A binder to this site on the acetyl-CoA decarbonylase/synthase complex subunit epsilon of Methanocaldococcus jannaschii had to cover exposed nonpolar side chains while accommodating the acidic and basic groups among them. The surface, made of both helices and loops, was approached with a 69-residue, two-helix minibinder. All structures and binding outcomes described here were computational predictions, and none was measured experimentally.

Target sequence: MDERFIAYIPTAGSNVAHAEITSPTLVKMMIRRAKKPILILGENLEENEKELISKLIEKFNLKTIKTPEEMNLMAIMKYLASSDYDLALFTGITYYYLAQAATHLKQFSNVVTISIDKYYQPNTLYSFPNLSKEEYLDYLRKLLEG

Starting binder sequence: GKEERLASLHQQLWALLKEWEAKGKGALDLYLNKGDTPKQFDAAVDAIEAEYHRKRKALMKEYGAVEAQ

At the start, binder helix 1 lay against the target's Met1, Phe5, Ile9, Leu26 and Met29, while helix 2 ran from target Arg33 past Glu20 to Ala12. Each variant was built on the best design so far, the incumbent, and its mutations were carried forward only where stated.

D46E/Y63L/E67V, compared with the starting design, was predicted to reduce affinity. Binder Glu46 kept the salt bridge to target Arg33, but Leu63 only grazed target Ile9, against which the tyrosine had packed. Val67 could not replace the glutamate's hydrogen bond to the backbone of target Ala12. These two losses were the likelier causes.

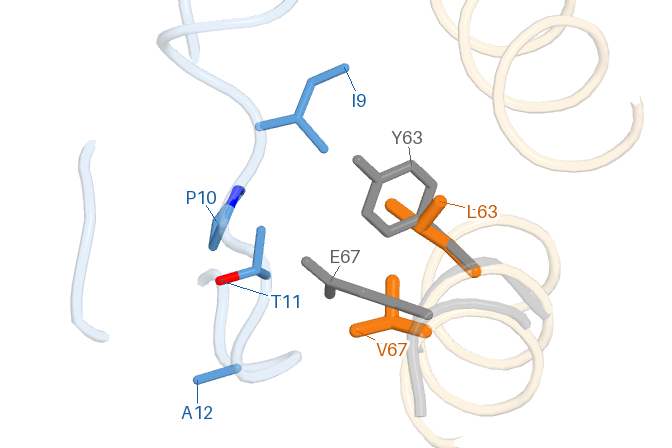
Y63L and E67V beside target Ile9 to Ala12, with old side chains in gray, new ones in orange and target residues in blue. Dashes in these pictures mark polar contacts in a single prediction; the discussion ignores those that don't recur across predictions.

Judged against the incumbent, the W14L/G26E variant's modelled hold on the target was far looser. Binder Trp14 had covered target Met1, Asp2 and Phe5, whereas the smaller leucine met Glu3 and Ile6 instead. Binder position 26 made no stable contact either way, although replacing its glycine could have affected the fold.

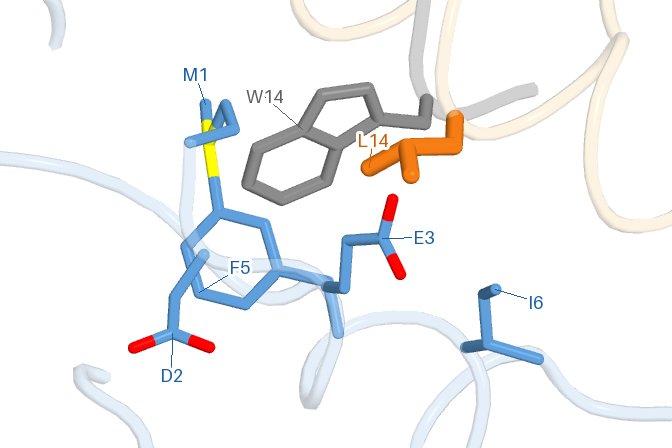
W14L with target Met1, Asp2, Glu3, Phe5 and Ile6.

Per the model, W14A/W20Y probably lowered affinity sharply. Of the tryptophans' target partners, Ala14 retained only Met1, and Tyr20 kept Leu26 but lost Met29 and Tyr126. Binder Leu13 also left target Phe5 and Ile9, suggesting that shrinking both side chains had loosened helix 1.

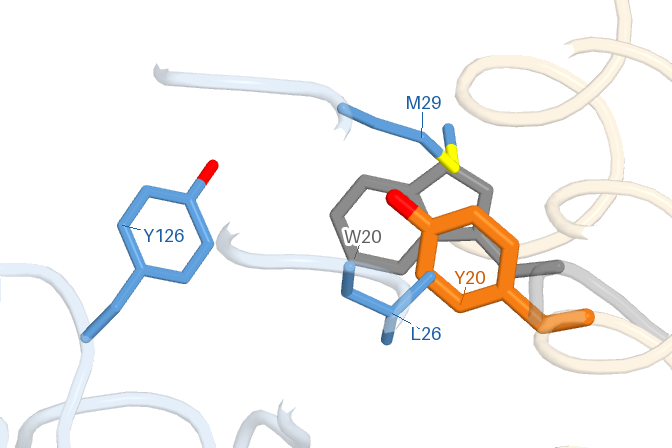
W20Y with target Leu26, Met29 and Tyr126.

Versus the incumbent, L32E/G64H was computed to bind better, and both mutations were carried forward. Binder Glu32 formed a salt bridge with target Arg32, where leucine had offered only packing. His64, replacing a glycine that scarcely reached the target, lay against target Ala12 and hydrogen-bonded to the backbone of Pro10. Either new polar contact might have contributed.

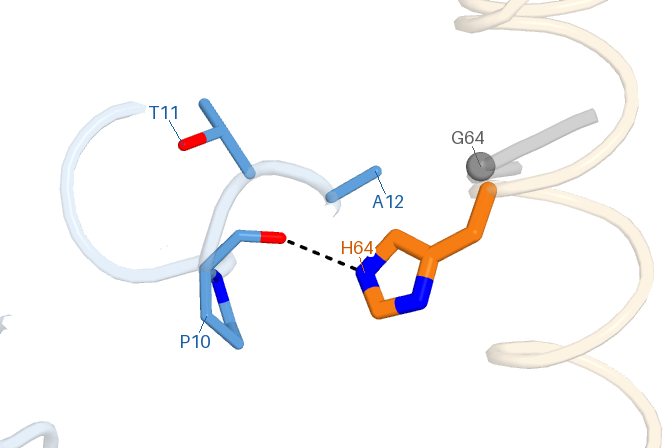
G64H with target Pro10, Thr11 and Ala12.

K25Y/Y52R was predicted to leave the design a far poorer binder than the new incumbent. Binder position 25 stayed marginal to target Thr25, and Arg52 turned the tyrosine's hydrogen bond to target Glu20 into a salt bridge. However, binder His10 and Leu13 both lost target Ile9, and Leu13 also lost Phe5, so the charge pair may have come at the expense of nonpolar packing.

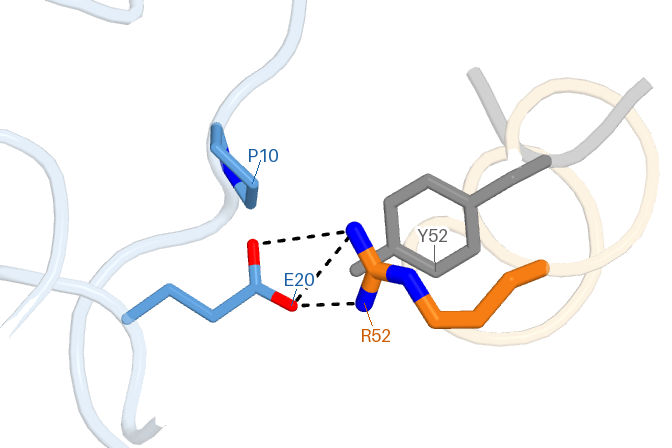
Y52R with target Pro10 and Glu20.

Against the incumbent, Y52H likely won on predicted binding, and it was retained. The histidine hydrogen-bonded to target Glu20 just as the tyrosine had, so the contacts did not explain the gain. The more compact ring may simply have made that bond with less strain.

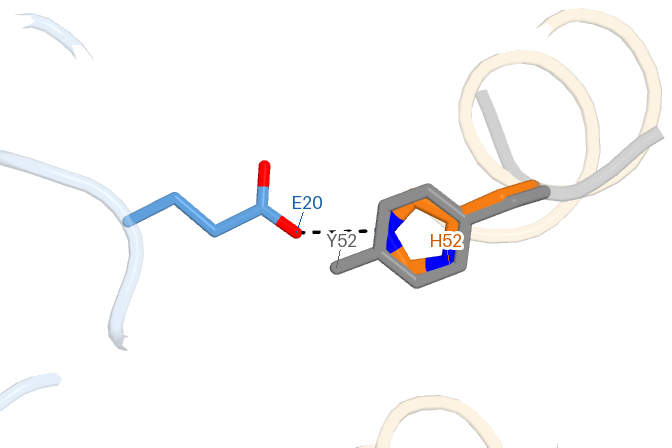
Y52H with target Glu20.

L13M/V45D, compared with the incumbent, was predicted to reduce affinity severely. Binder Leu13 had rested on target Phe5 and Ile9, and Val45 on target Met29 and Arg33, but the variant could not be placed reliably. Burying an aspartate against methionine was a plausible penalty, though its effect could not be separated from that of L13M.

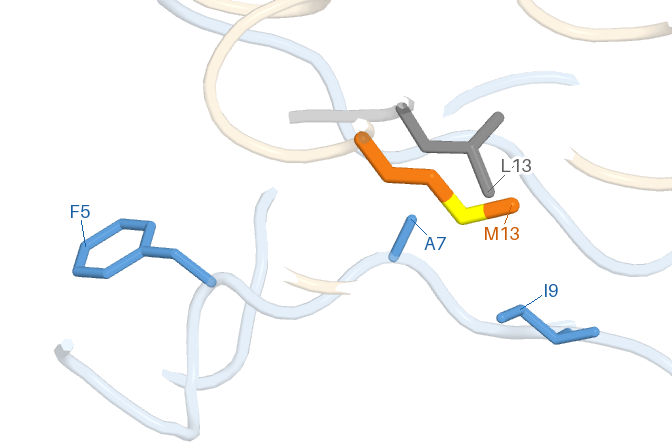
L13M with target Phe5, Ala7 and Ile9.

Judged against the incumbent, the Q11E variant's computed hold was slightly looser. Glutamate touched target Met1 as glutamine had, while binder His10 lost that residue and binder Glu21 lost packing against target Ser23 and Leu26. The added negative charge may have suited the target's acidic N-terminal segment less well.

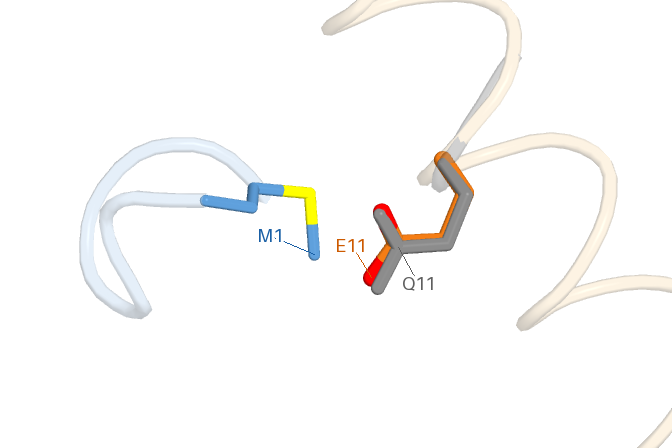
Q11E with target Met1.

Per the model, W14I/L28E probably lowered affinity greatly, and no dependable binding geometry emerged. The mutations removed the binder's indole from target Met1, Asp2 and Phe5, and put a carboxylate where leucine had lain across target Lys28, Met29 and Arg32. Any attraction to those basic residues apparently failed to offset the lost nonpolar surface.

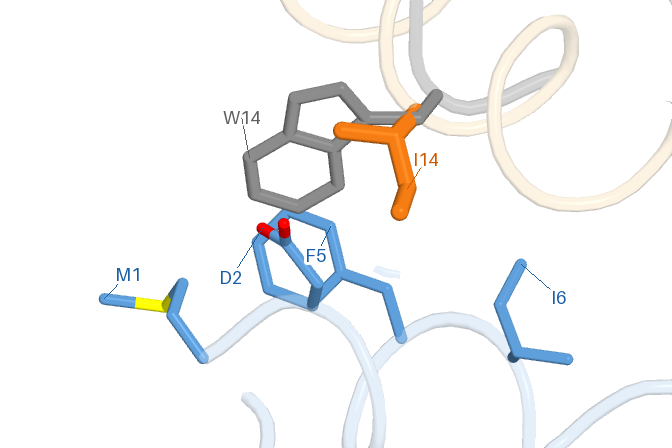
W14I with target Met1, Asp2, Phe5 and Ile6.

Versus the incumbent, W14L/L17F was expected to bind about equally well. Binder Leu14 kept target Asp2 and Phe5 but gave up Met1. Phe17 packed against target Phe5, Ile21, Thr22 and Leu26, a patch that the shorter leucine had hardly reached. Because the earlier variant containing W14L had fared far worse, the new ring may have compensated for the missing tryptophan.

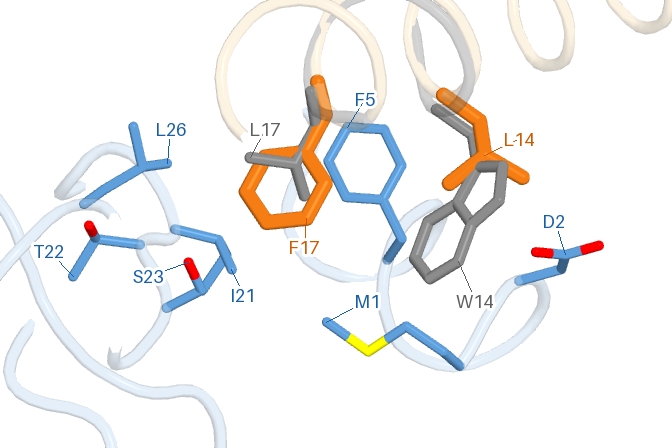
L17F and W14L with target residues including Met1, Asp2, Phe5, Ile21, Thr22 and Leu26.

D42E was predicted to leave binding essentially unchanged from the incumbent. The longer glutamate lay against target Arg33, which the aspartate had only brushed, but binder Glu49 lost its salt bridge to the same arginine. The acids around this residue appeared to trade contacts without net benefit.

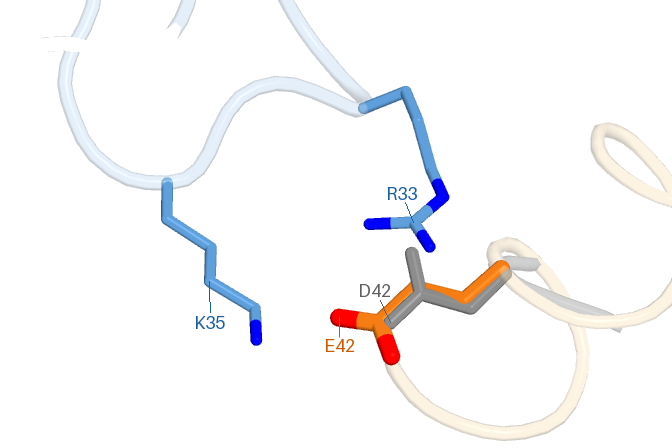
D42E with target Arg33 and Lys35.

Against the incumbent, L13I/V45T likely lost on modelled binding. Binder Ile13 made only glancing contact with target Ile9 and none with Phe5, both of which leucine had engaged. Thr45 kept target Met29 but lost Arg33. Branching nearer the backbone at position 13 and a hydroxyl in place of a methyl at position 45 could each have impaired packing.

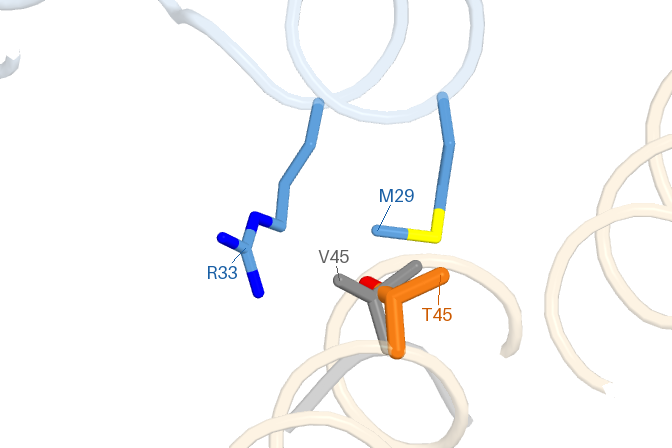
V45T with target Met29 and Arg33.

H64N, compared with the incumbent, was predicted to preserve affinity. The asparagine only skimmed target Pro10, Thr11 and Ala12, giving up the histidine's packing and backbone hydrogen bond. That bond thus seemed dispensable, or was offset by new contacts such as that of binder His53 with target Tyr126.

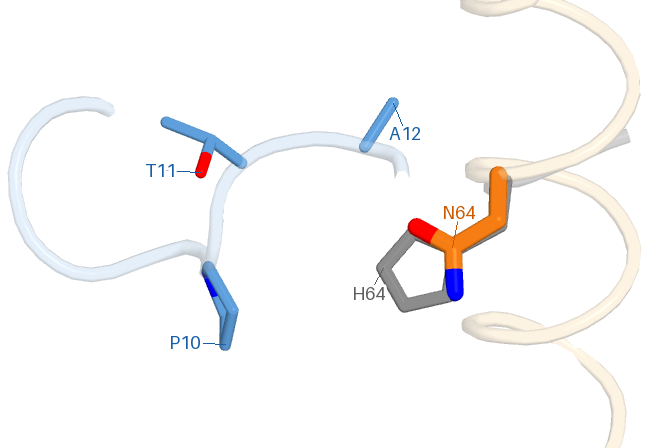
H64N with target Pro10, Thr11 and Ala12.

Judged against the incumbent, the W14H/R56K variant's predicted hold was looser. Binder Lys56 reproduced the arginine's packing and salt bridge with target Glu20. His14 gained a hydrogen bond to target Asp2 and stayed on Phe5, but target Met1 lost contact with binder positions 10, 11 and 14. The smaller, more polar ring was the likelier cause, though it was not tested alone.

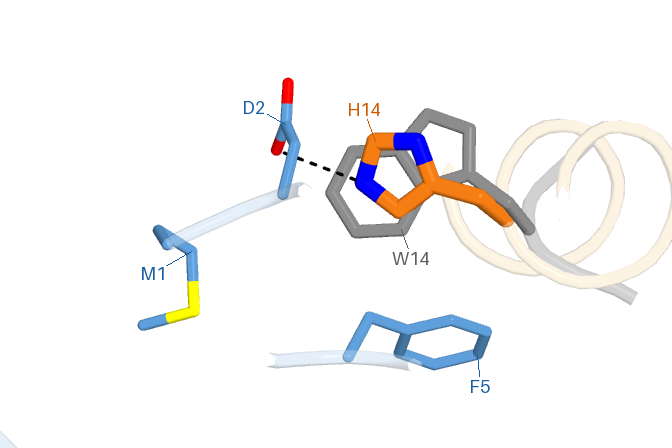
W14H with target Met1, Asp2 and Phe5.

Per the model, L17F/W20Y/P38K probably boosted affinity, and this variant became the incumbent. With Trp14 still present, binder Phe17 replaced the leucine's marginal contacts with packing against target Phe5, Thr22 and Leu26. Tyr20 kept target Leu26 and Met29 but released Tyr126. Lys38, unlike the proline, reached the target, hydrogen-bonding to the backbone of Arg32 despite the nearby positive charge of Arg33. Better filling at position 17 was consistent with the W14L/L17F result, but no single mutation could be credited.

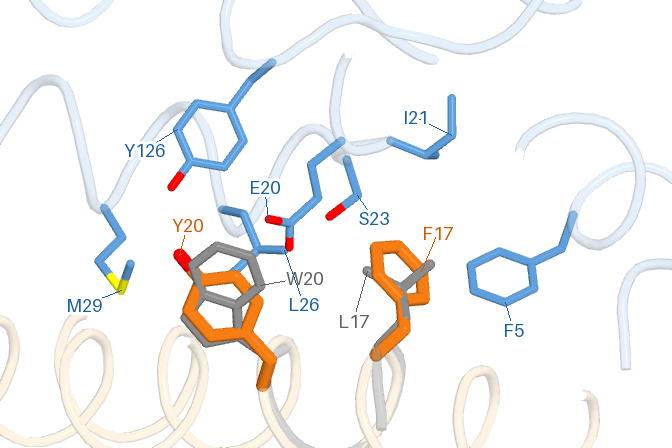
W20Y and L17F with target residues including Phe5, Ile21, Leu26, Met29 and Tyr126.

Versus this incumbent, E32K was computed to bind about equally well. The salt bridge to target Arg32 gave way to a lysine lying against that arginine, like charges notwithstanding. The bridge may have been worth little, as is common for solvent-exposed pairs, or new hydrogen bonds from binder Trp14 and Arg56 to target Asp2 and His18, respectively, may have compensated.

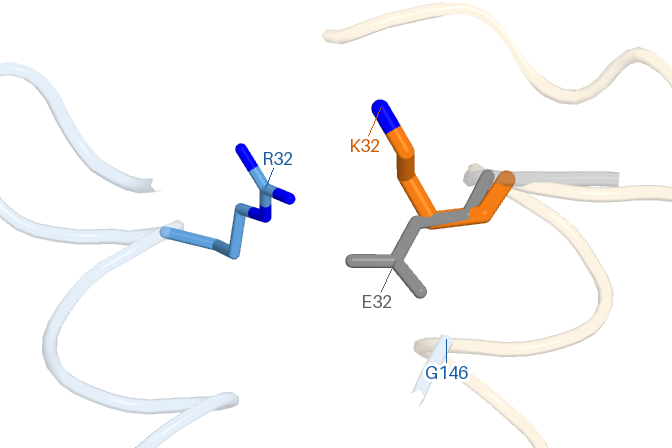
E32K with target Arg32 and Gly146.

S8K/E67L was predicted to leave the design neither a better nor a poorer binder than the incumbent. Binder position 8 remained off the interface. Leu67 stayed against target Thr11 but lost the glutamate's packing and backbone hydrogen bond at Ala12, suggesting that these peripheral contacts mattered little in this background.

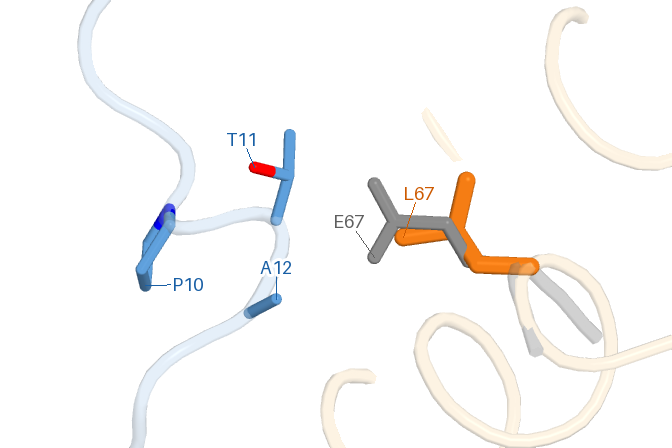
E67L with target Pro10, Thr11 and Ala12.

Against the incumbent, Q11N/D46Y likely lost narrowly on predicted binding. Binder Asn11 dropped an already faint contact with target Met1, and Tyr46 merely grazed target Arg33, with which the aspartate had formed a salt bridge. Binder Glu49 regained its own bridge to that arginine, which may have limited the cost.

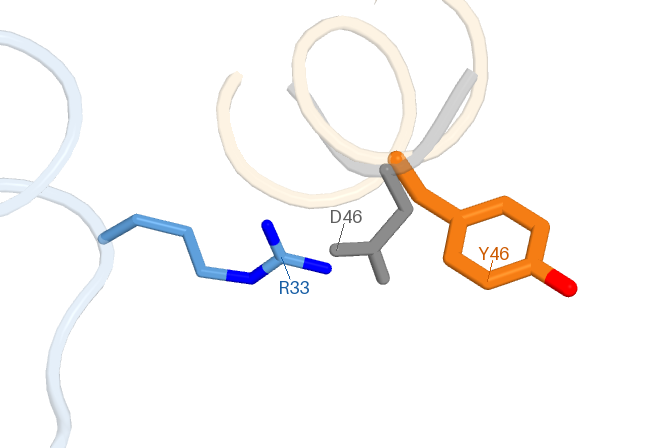
D46Y with target Arg33.

H10L/D46Y/R56N, compared with the incumbent, was predicted to reduce affinity. Binder Leu10 kept the histidine's contacts with target Met1, Ile6 and Ile9. Tyr46 again forfeited the bridge to target Arg33, and the short, neutral Asn56 lost the arginine's packing and salt bridge with target Glu20. Removing charge pairs at both sites could explain why the decline exceeded that of Q11N/D46Y.

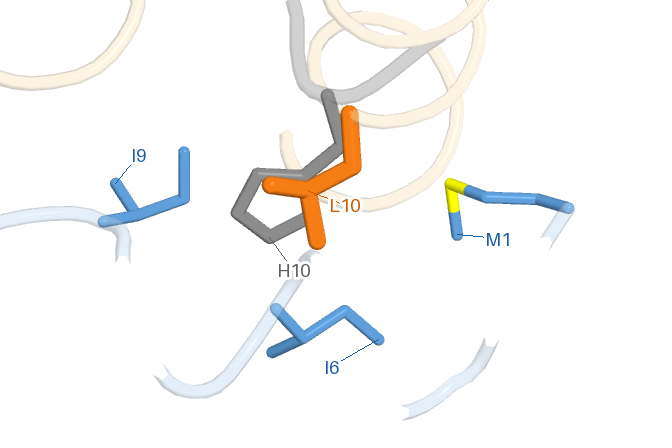
H10L with target Met1, Ile6 and Ile9.

The best design overall carried L17F/W20Y/L32E/P38K/Y52H/G64H. It was predicted to bind far better than the starting design, and its interface was modelled with confidence.

Final binder sequence: GKEERLASLHQQLWALFKEYEAKGKGALDLYENKGDTKKQFDAAVDAIEAEHHRKRKALMKEYHAVEAQ

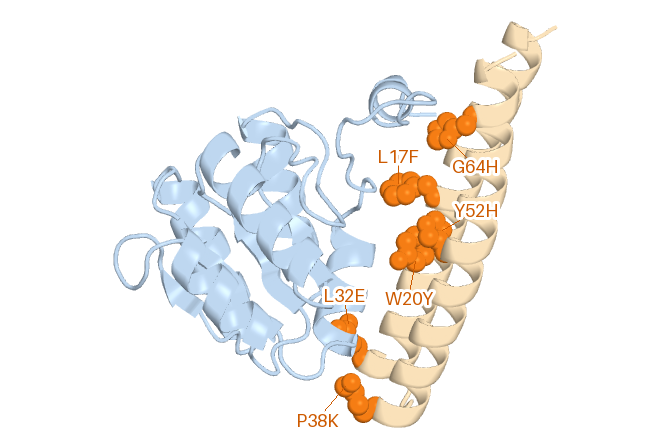
The whole final complex, with the target in pale blue, the binder in pale orange and side chains that differ from the start as orange spheres.

Taken together, the predictions favored broad nonpolar coverage of the target's Met1, Phe5, Ile9, Leu26 and Met29. The binder supplied it with aromatic rings at Trp14, Phe17 and Tyr20 and aliphatic side chains at Leu13, Leu28 and Val45, flanked by His10, Phe41, Met60 and Tyr63. Around this core, the favored pattern was histidine at binder position 52 and a basic residue at 56 facing target Glu20, with an acid at 46 facing target Arg33. Only the benefit of His52 was isolated, and the other preferences were inferred from combined mutations and contacts. Binder positions 32, 42, 64 and 67 each tolerated a replacement.

The predictions disfavored variants that shrank binder Trp14 without adding a ring at position 17, altered Leu13 while making position 45 polar, or placed a charge at position 28. They also gave no reason to trade core packing for polar contacts, since new salt bridges and hydrogen bonds did not improve predicted binding in variants that withdrew from the target's nonpolar N-terminal patch.